# Tuning a nanobody against a nucleoside phosphorylase

The target is a pyrimidine/purine nucleoside phosphorylase from the Patescibacteria group.

Target sequence: MKHNIYSSGGVQNIEFTDNQSDKSVGVVDPGSYTFTTEREETVQCLTGSLEINNNQCLPGQKVVIPKGESFTISAKEASSYLCLYK

Starting nanobody, numbered sequentially along the chain: QVQLQESGGGLVQAGGSLRLTCALSERFLGKYVLGWFRQPPGKEREFVASLWTSSGSTHYTDSVKGRFTISRDNAENTLYLQMNSLKTEDTAVYYCAAKESRFHVILDEMDYWGQGTQVTVSS

Predicted complex (target, then binder):
């Protein structure tokens, strides 16, 4: 698995594959962060409170990001997420 | 070994065009996002454009959309930045960079950087 540190530590994640499904789990400090991807992904809030492309995403809620789109995650408090990649 | 080398910088008049070239090592044949960044005088380095090697998907910072084109020559393992309609505010040291990933990334942390090439746009 691979550990990434972004934005001077404001975003950190671990990328991994289980059951042939690519995933990452991340943590974010308060702030706004722009991600880029070439794959469709489902971003699920695990803890805290997120906004994804200006849509509220509370723990348990999900946002689908279309293939090849950049998107923004914003947090007002320390938060965490799960990403599933297609 | 990962190596990136920029070339093609120089002095150009506003409204002109310039093409930057980045020679990439063969190690970049995997799943990578490739990018161009620039550092204007007295400012922090900023994102310009990116290209995903697997899909060919591209992204640009707003100030260069419609003027700059990022592209790749698969046969030569070379990354390009075509810069048209240049403005004095495009003056900067330009860097190419790479990050290995098949997952989402934030382009403020790249794994490998070139040494930079100076672009100067005069009025």

Every structure and every verdict on binding here comes from computation, not measurement.

## The middle of CDR3

Problem: Would the F103Y variant bind more weakly or more strongly than the template, meaning the best design so far?

Solution: Far more weakly, the prediction says. In the binder's CDR3 loop, F103 rests against target E15, D22, K23 and Y85. Tyrosine adds only a hydroxyl, yet the variant has no reliable modelled placement. The site may have little room for that polar group.

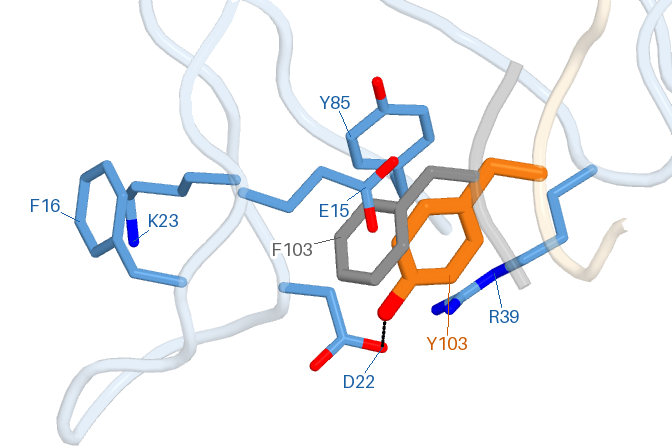
F103Y, with the old side chain gray, the new one orange, and target residues including E15, D22, K23 and Y85 blue. In every panel, a dashed line is a polar contact in that particular model; the description keeps to bonds found in a majority of the models.

Problem: Is S101K+L107I worse at binding than the template?

Solution: No, it is predicted to be better, and it becomes the template. Binder S101 only grazes target E15, whereas K101 forms a salt bridge with target E38. Position 107 lies against target T36 before and after. Elsewhere, binder R102 gains a hydrogen bond to target N4, while binder H59 and E100 lose theirs to target S70 and K2. The salt bridge is a plausible cause, but neither change is tested alone.

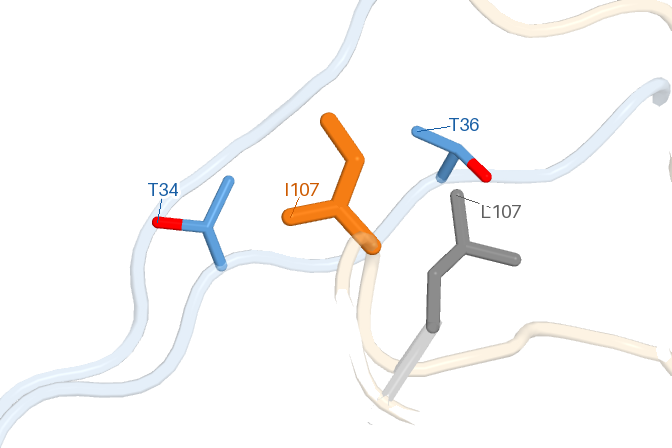
L107I beside target T34 and T36.

Problem: Compared with the template, does F103R improve binding?

Solution: No, predicted binding declines sharply. Besides its ring contacts, binder F103 now makes backbone hydrogen bonds to target E15 and T37. Arginine might seem suited to the target's acidic E15 and D22, but no convincing complex emerges. Ring shape probably matters more here than charge.

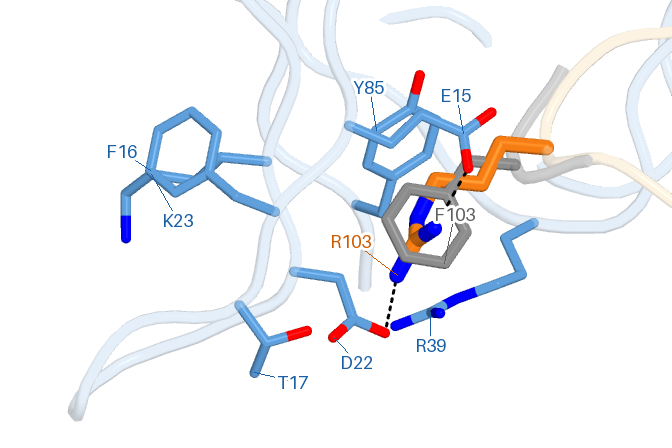
F103R among target E15, D22, K23 and Y85.

Problem: A colleague thinks S57D+F103P binds more poorly than the template. Is that so?

Solution: Yes, it is predicted to be far worse, with no dependable placement. In CDR2, aspartate puts a negative charge where binder S57 touches the target's acidic E38. Proline removes both the aromatic ring and the backbone NH at binder position 103. Either change, or both, could be responsible.

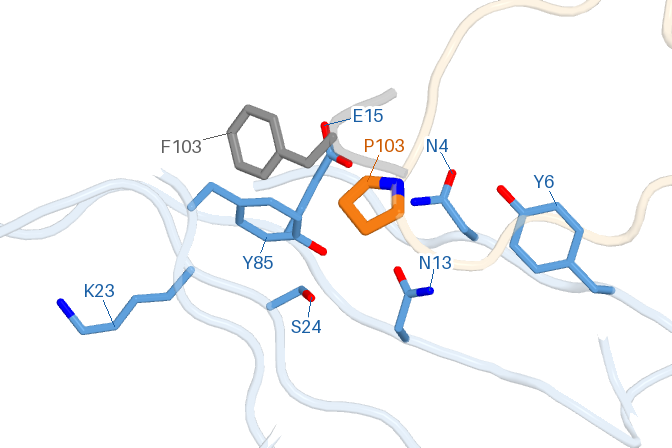
F103P, laid onto the earlier design's pose, near target E15, K23 and Y85.

Problem: Would F103Y bind more weakly or more strongly than the template, now that both carry S101K+L107I?

Solution: More weakly, by prediction, though the drop is smaller than before. Y103 keeps the same target partners as phenylalanine, but neighbouring binder H104 trades its packing against target Y85 for target T37. The hydroxyl may be nudging the loop out of its best fit.

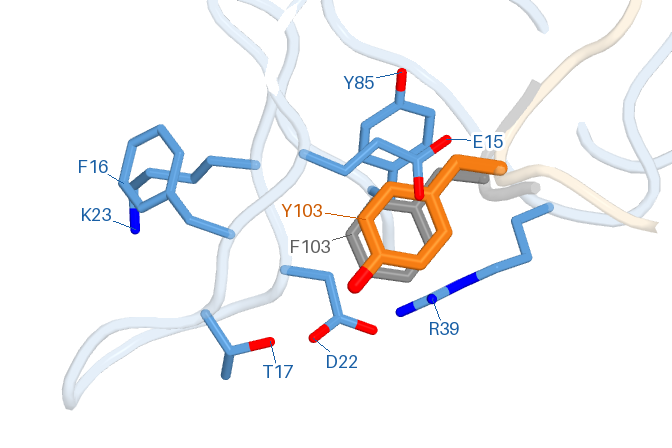
F103Y with target E15, D22, K23 and Y85.

## CDR3 beside target Y6 and S7

Problem: Is E109D worse at binding than the template?

Solution: No, they are predicted to be comparable, and the template keeps E109. The shorter aspartate still leans on target Y6 and hydrogen-bonds to the backbone of target S7. It gives up the bond to that serine's side chain, which appears dispensable.

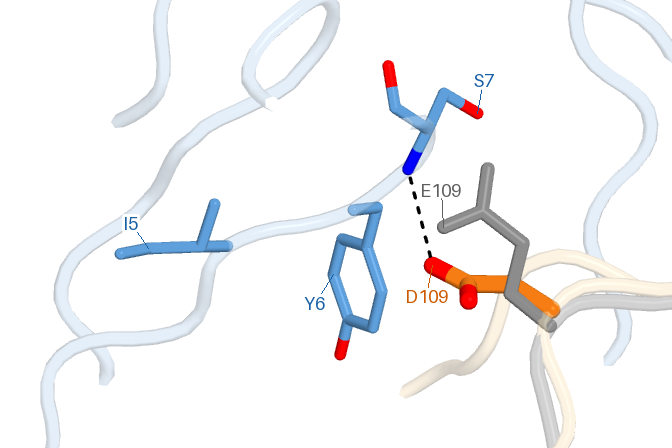
E109D next to target I5, Y6 and S7.

## CDR2 facing target E38

Problem: Does S54E bind better than the template?

Solution: No, computed binding falls steeply. Binder S54 hydrogen-bonds to target E38. Glutamate replaces that bond with two negative charges close together, so repulsion likely compounds the loss.

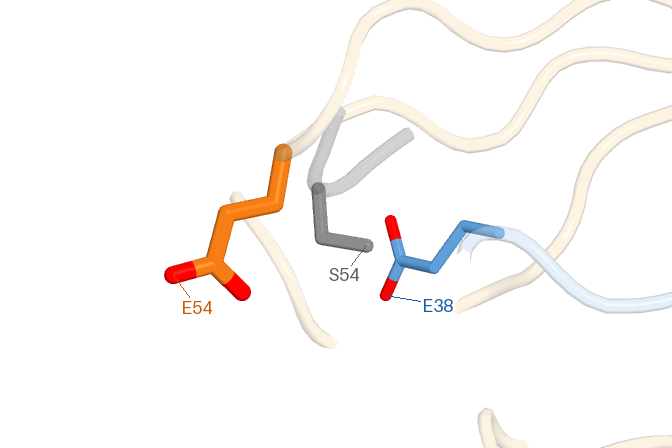
S54E beside target E38.

Problem: Is it true, as a colleague suspects, that S54R binds more poorly than the template?

Solution: Yes, the prediction agrees. Despite its opposite charge, R54 only brushes target E38, and no salt bridge replaces the serine's hydrogen bond. With both charges losing, this position seems to favor a short hydrogen-bond donor.

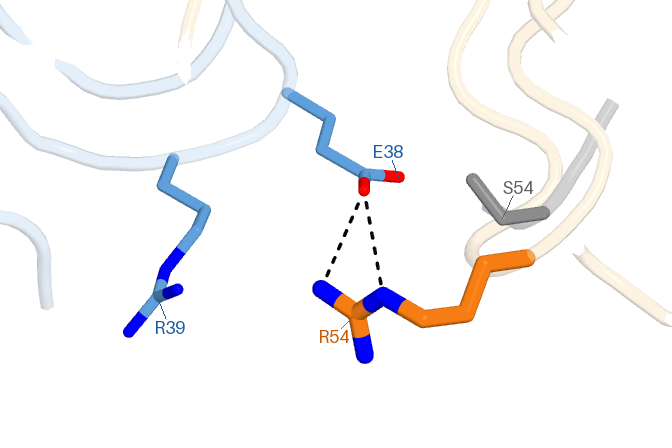
S54R near target E38 and R39.

## Both loops along target Y33 to R39

Problem: Would I106K weaken or strengthen binding relative to the template?

Solution: It is expected to weaken it. Lysine touches target Y6 and F35 as isoleucine does, but binder H104 loses its packing with target Y85, and binder I107 with target T36. A charged side chain probably sits poorly against this aromatic patch and unsettles its neighbours.

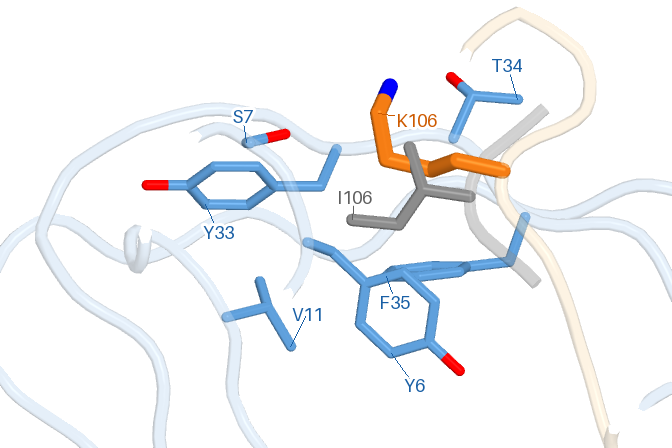
I106K among target Y6, V11, Y33 and F35.

Problem: Is S55Y a worse binder than the template?

Solution: Yes, it is modelled as worse. Tyrosine keeps the backbone hydrogen bond to target E38 and lies against target E38 and R39, but the serine's side-chain bond to E38 disappears. The added packing apparently does not make up for it.

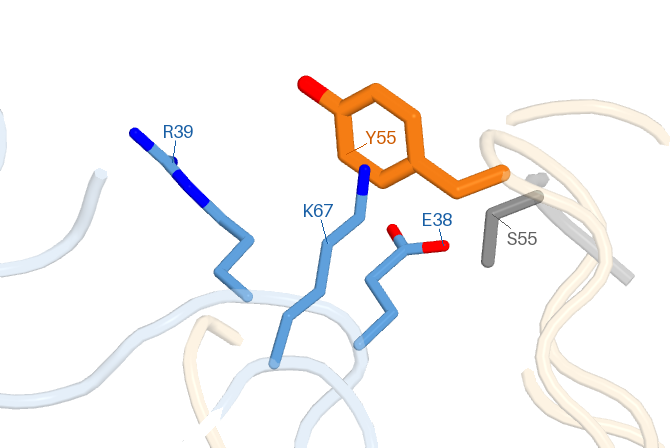
S55Y near target E38, R39 and K67.

Problem: Set against the template, does V105Y+E109H improve binding?

Solution: No, predicted binding is far poorer, and the nanobody cannot be placed with confidence. In the template, binder V105 pairs backbone to backbone with target T36, while binder E109 engages target Y6 and S7. A bulky tyrosine could disrupt the pairing, and histidine could lose the bonds to S7, but their effects cannot be separated.

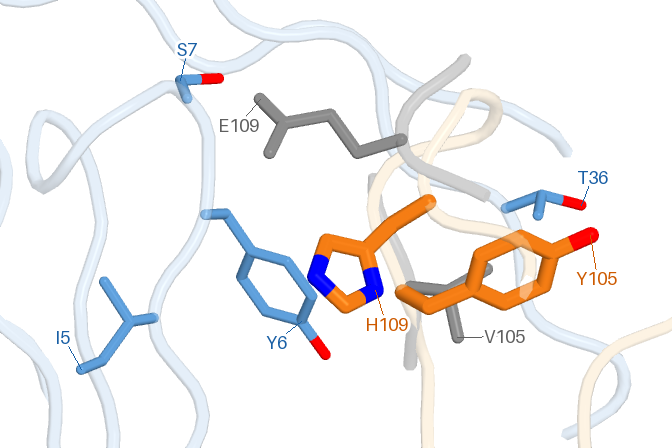
V105Y+E109H with target Y6, S7 and T36.

## CDR2 between target E38 and G68

Problem: A colleague expects S57I to bind more poorly than the template. Does it?

Solution: No, it is predicted to bind more strongly, and it becomes the template. Binder S57 touches only target E38, while isoleucine also reaches target K67 and G68. Its larger, nonpolar side chain probably helps by covering more surface without bringing a charge near E38.

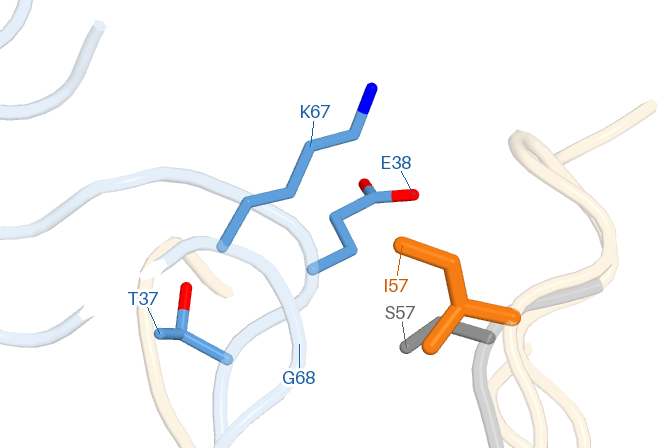
S57I against target E38, K67 and G68.

Problem: Would S54Y+I57E bind more weakly or more strongly than the template?

Solution: Much more weakly, by prediction, with no trustworthy bound arrangement. The changes remove the binder serine that bonds to target E38 and the isoleucine that fits against target E38, K67 and G68. Crowding at 54 and repulsion at 57 are both plausible, though neither is isolated.

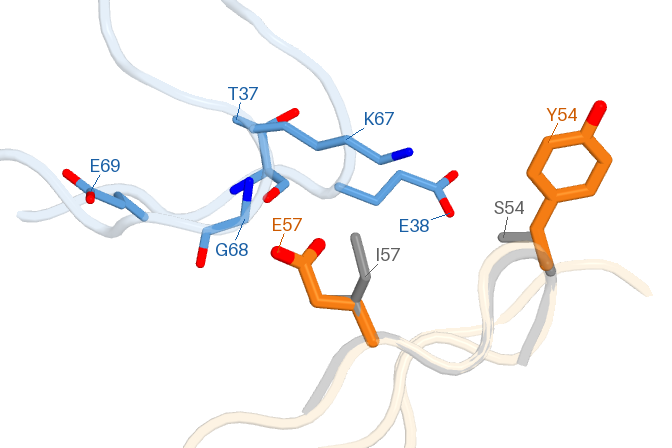
S54Y+I57E, laid onto the earlier design's pose, near target E38, K67 and G68.

## The base of CDR3

Problem: Is M110Y worse at binding than the template?

Solution: No, it is computed to be better, and it is carried forward. Neither residue makes lasting contact with the target, so direct contacts do not explain the gain. Elsewhere, binder W52 gains a hydrogen bond to target T36, and binder H59 settles against target T36 and E69, while some contacts with target G68 and Y6 are lost. The tyrosine may act indirectly, by shifting how the loops sit.

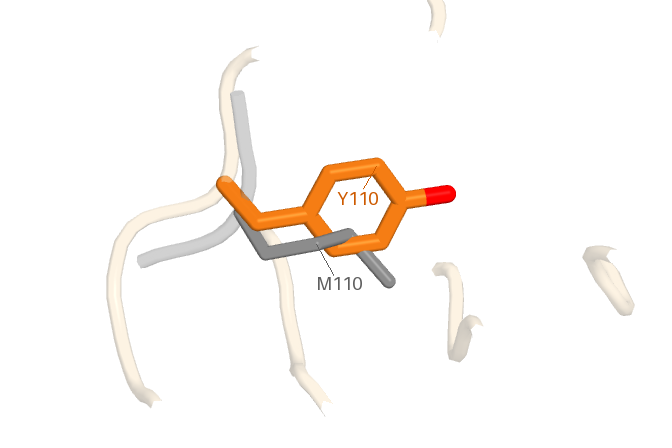
M110Y, with no target residue close enough to be drawn.

## CDR2 between target T36 and S70

Problem: Compared with the template, does H59W improve binding?

Solution: No, modelled binding declines greatly. Binder H59 lies against target T36, E69 and S70. Tryptophan keeps the latter two but swaps T36 for G68, and binder W52 loses both its hydrogen bond and its packing with T36. The larger ring seems to pry CDR2 away from that threonine.

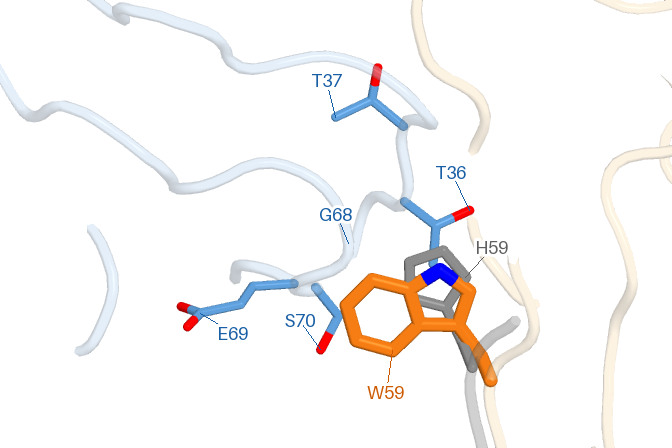
H59W among target T36, G68, E69 and S70.

Problem: Does H59Q, as a colleague believes, bind more poorly than the template?

Solution: No, predicted binding is on a par, so H59 stays. Glutamine keeps contact with target T36 and hydrogen-bonds to the backbone of target T37 and G68. These gains may offset the lost packing with target E69 and S70 and the lost bond from binder W52 to T36.

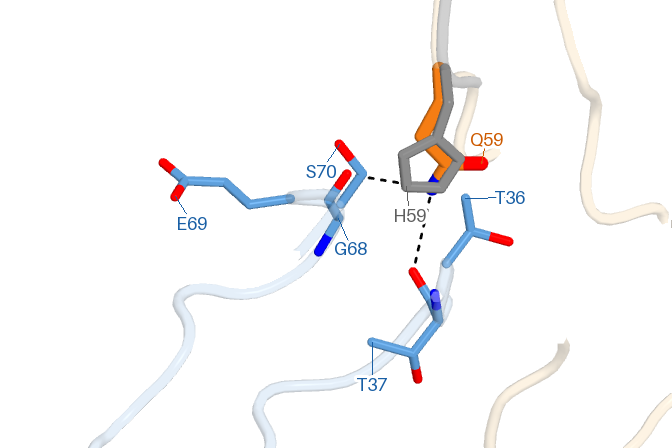
H59Q beside target T36, T37 and G68.

## What this target wants from a binder

The best design carries S57I+S101K+L107I+M110Y and is predicted to bind far better than the start, with a confidently modelled interface.

Its sequence: QVQLQESGGGLVQAGGSLRLTCALSERFLGKYVLGWFRQPPGKEREFVASLWTSSGITHYTDSVKGRFTISRDNAENTLYLQMNSLKTEDTAVYYCAAKEKRFHVIIDEYDYWGQGTQVTVSS

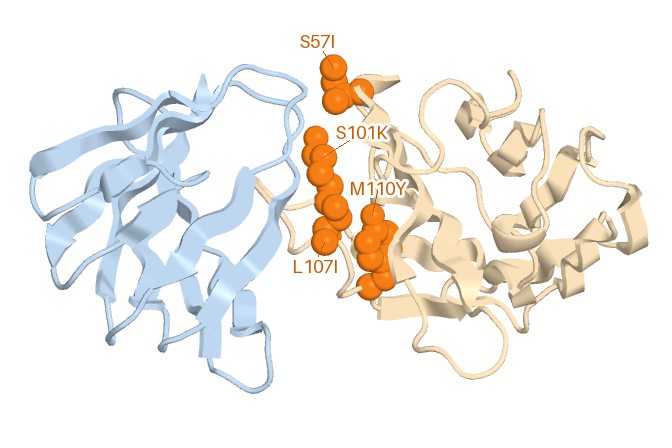
The whole complex, with the target pale blue, the binder pale orange, and side chains that differ from the start as orange spheres.

In the binder's CDR3, the predictions favor phenylalanine at 103, against target E15, D22, K23 and Y85, and a hydrophobic residue at 106, against target Y6 and F35. Binder H104, never varied, hydrogen-bonds to target N13, E41 and Y85, while binder V105 and I107 pair with the backbone of target T36 and T34. Binder K101, favored together with I107, supplies a positive charge for target E38. Either acidic residue serves at 109, and tyrosine is preferred to methionine at 110, outside the direct interface.

In CDR2, the predictions favor small hydrogen-bonding serines at 54 and 55 facing target E38, and a nonpolar isoleucine at 57. Position 59 suits a medium-sized polar residue that leaves binder W52 resting on target T36.

They disfavor replacing F103, even with tyrosine, putting lysine at 106, bringing negative charge close to target E38, and adding much bulk at binder positions 54, 55 or 59.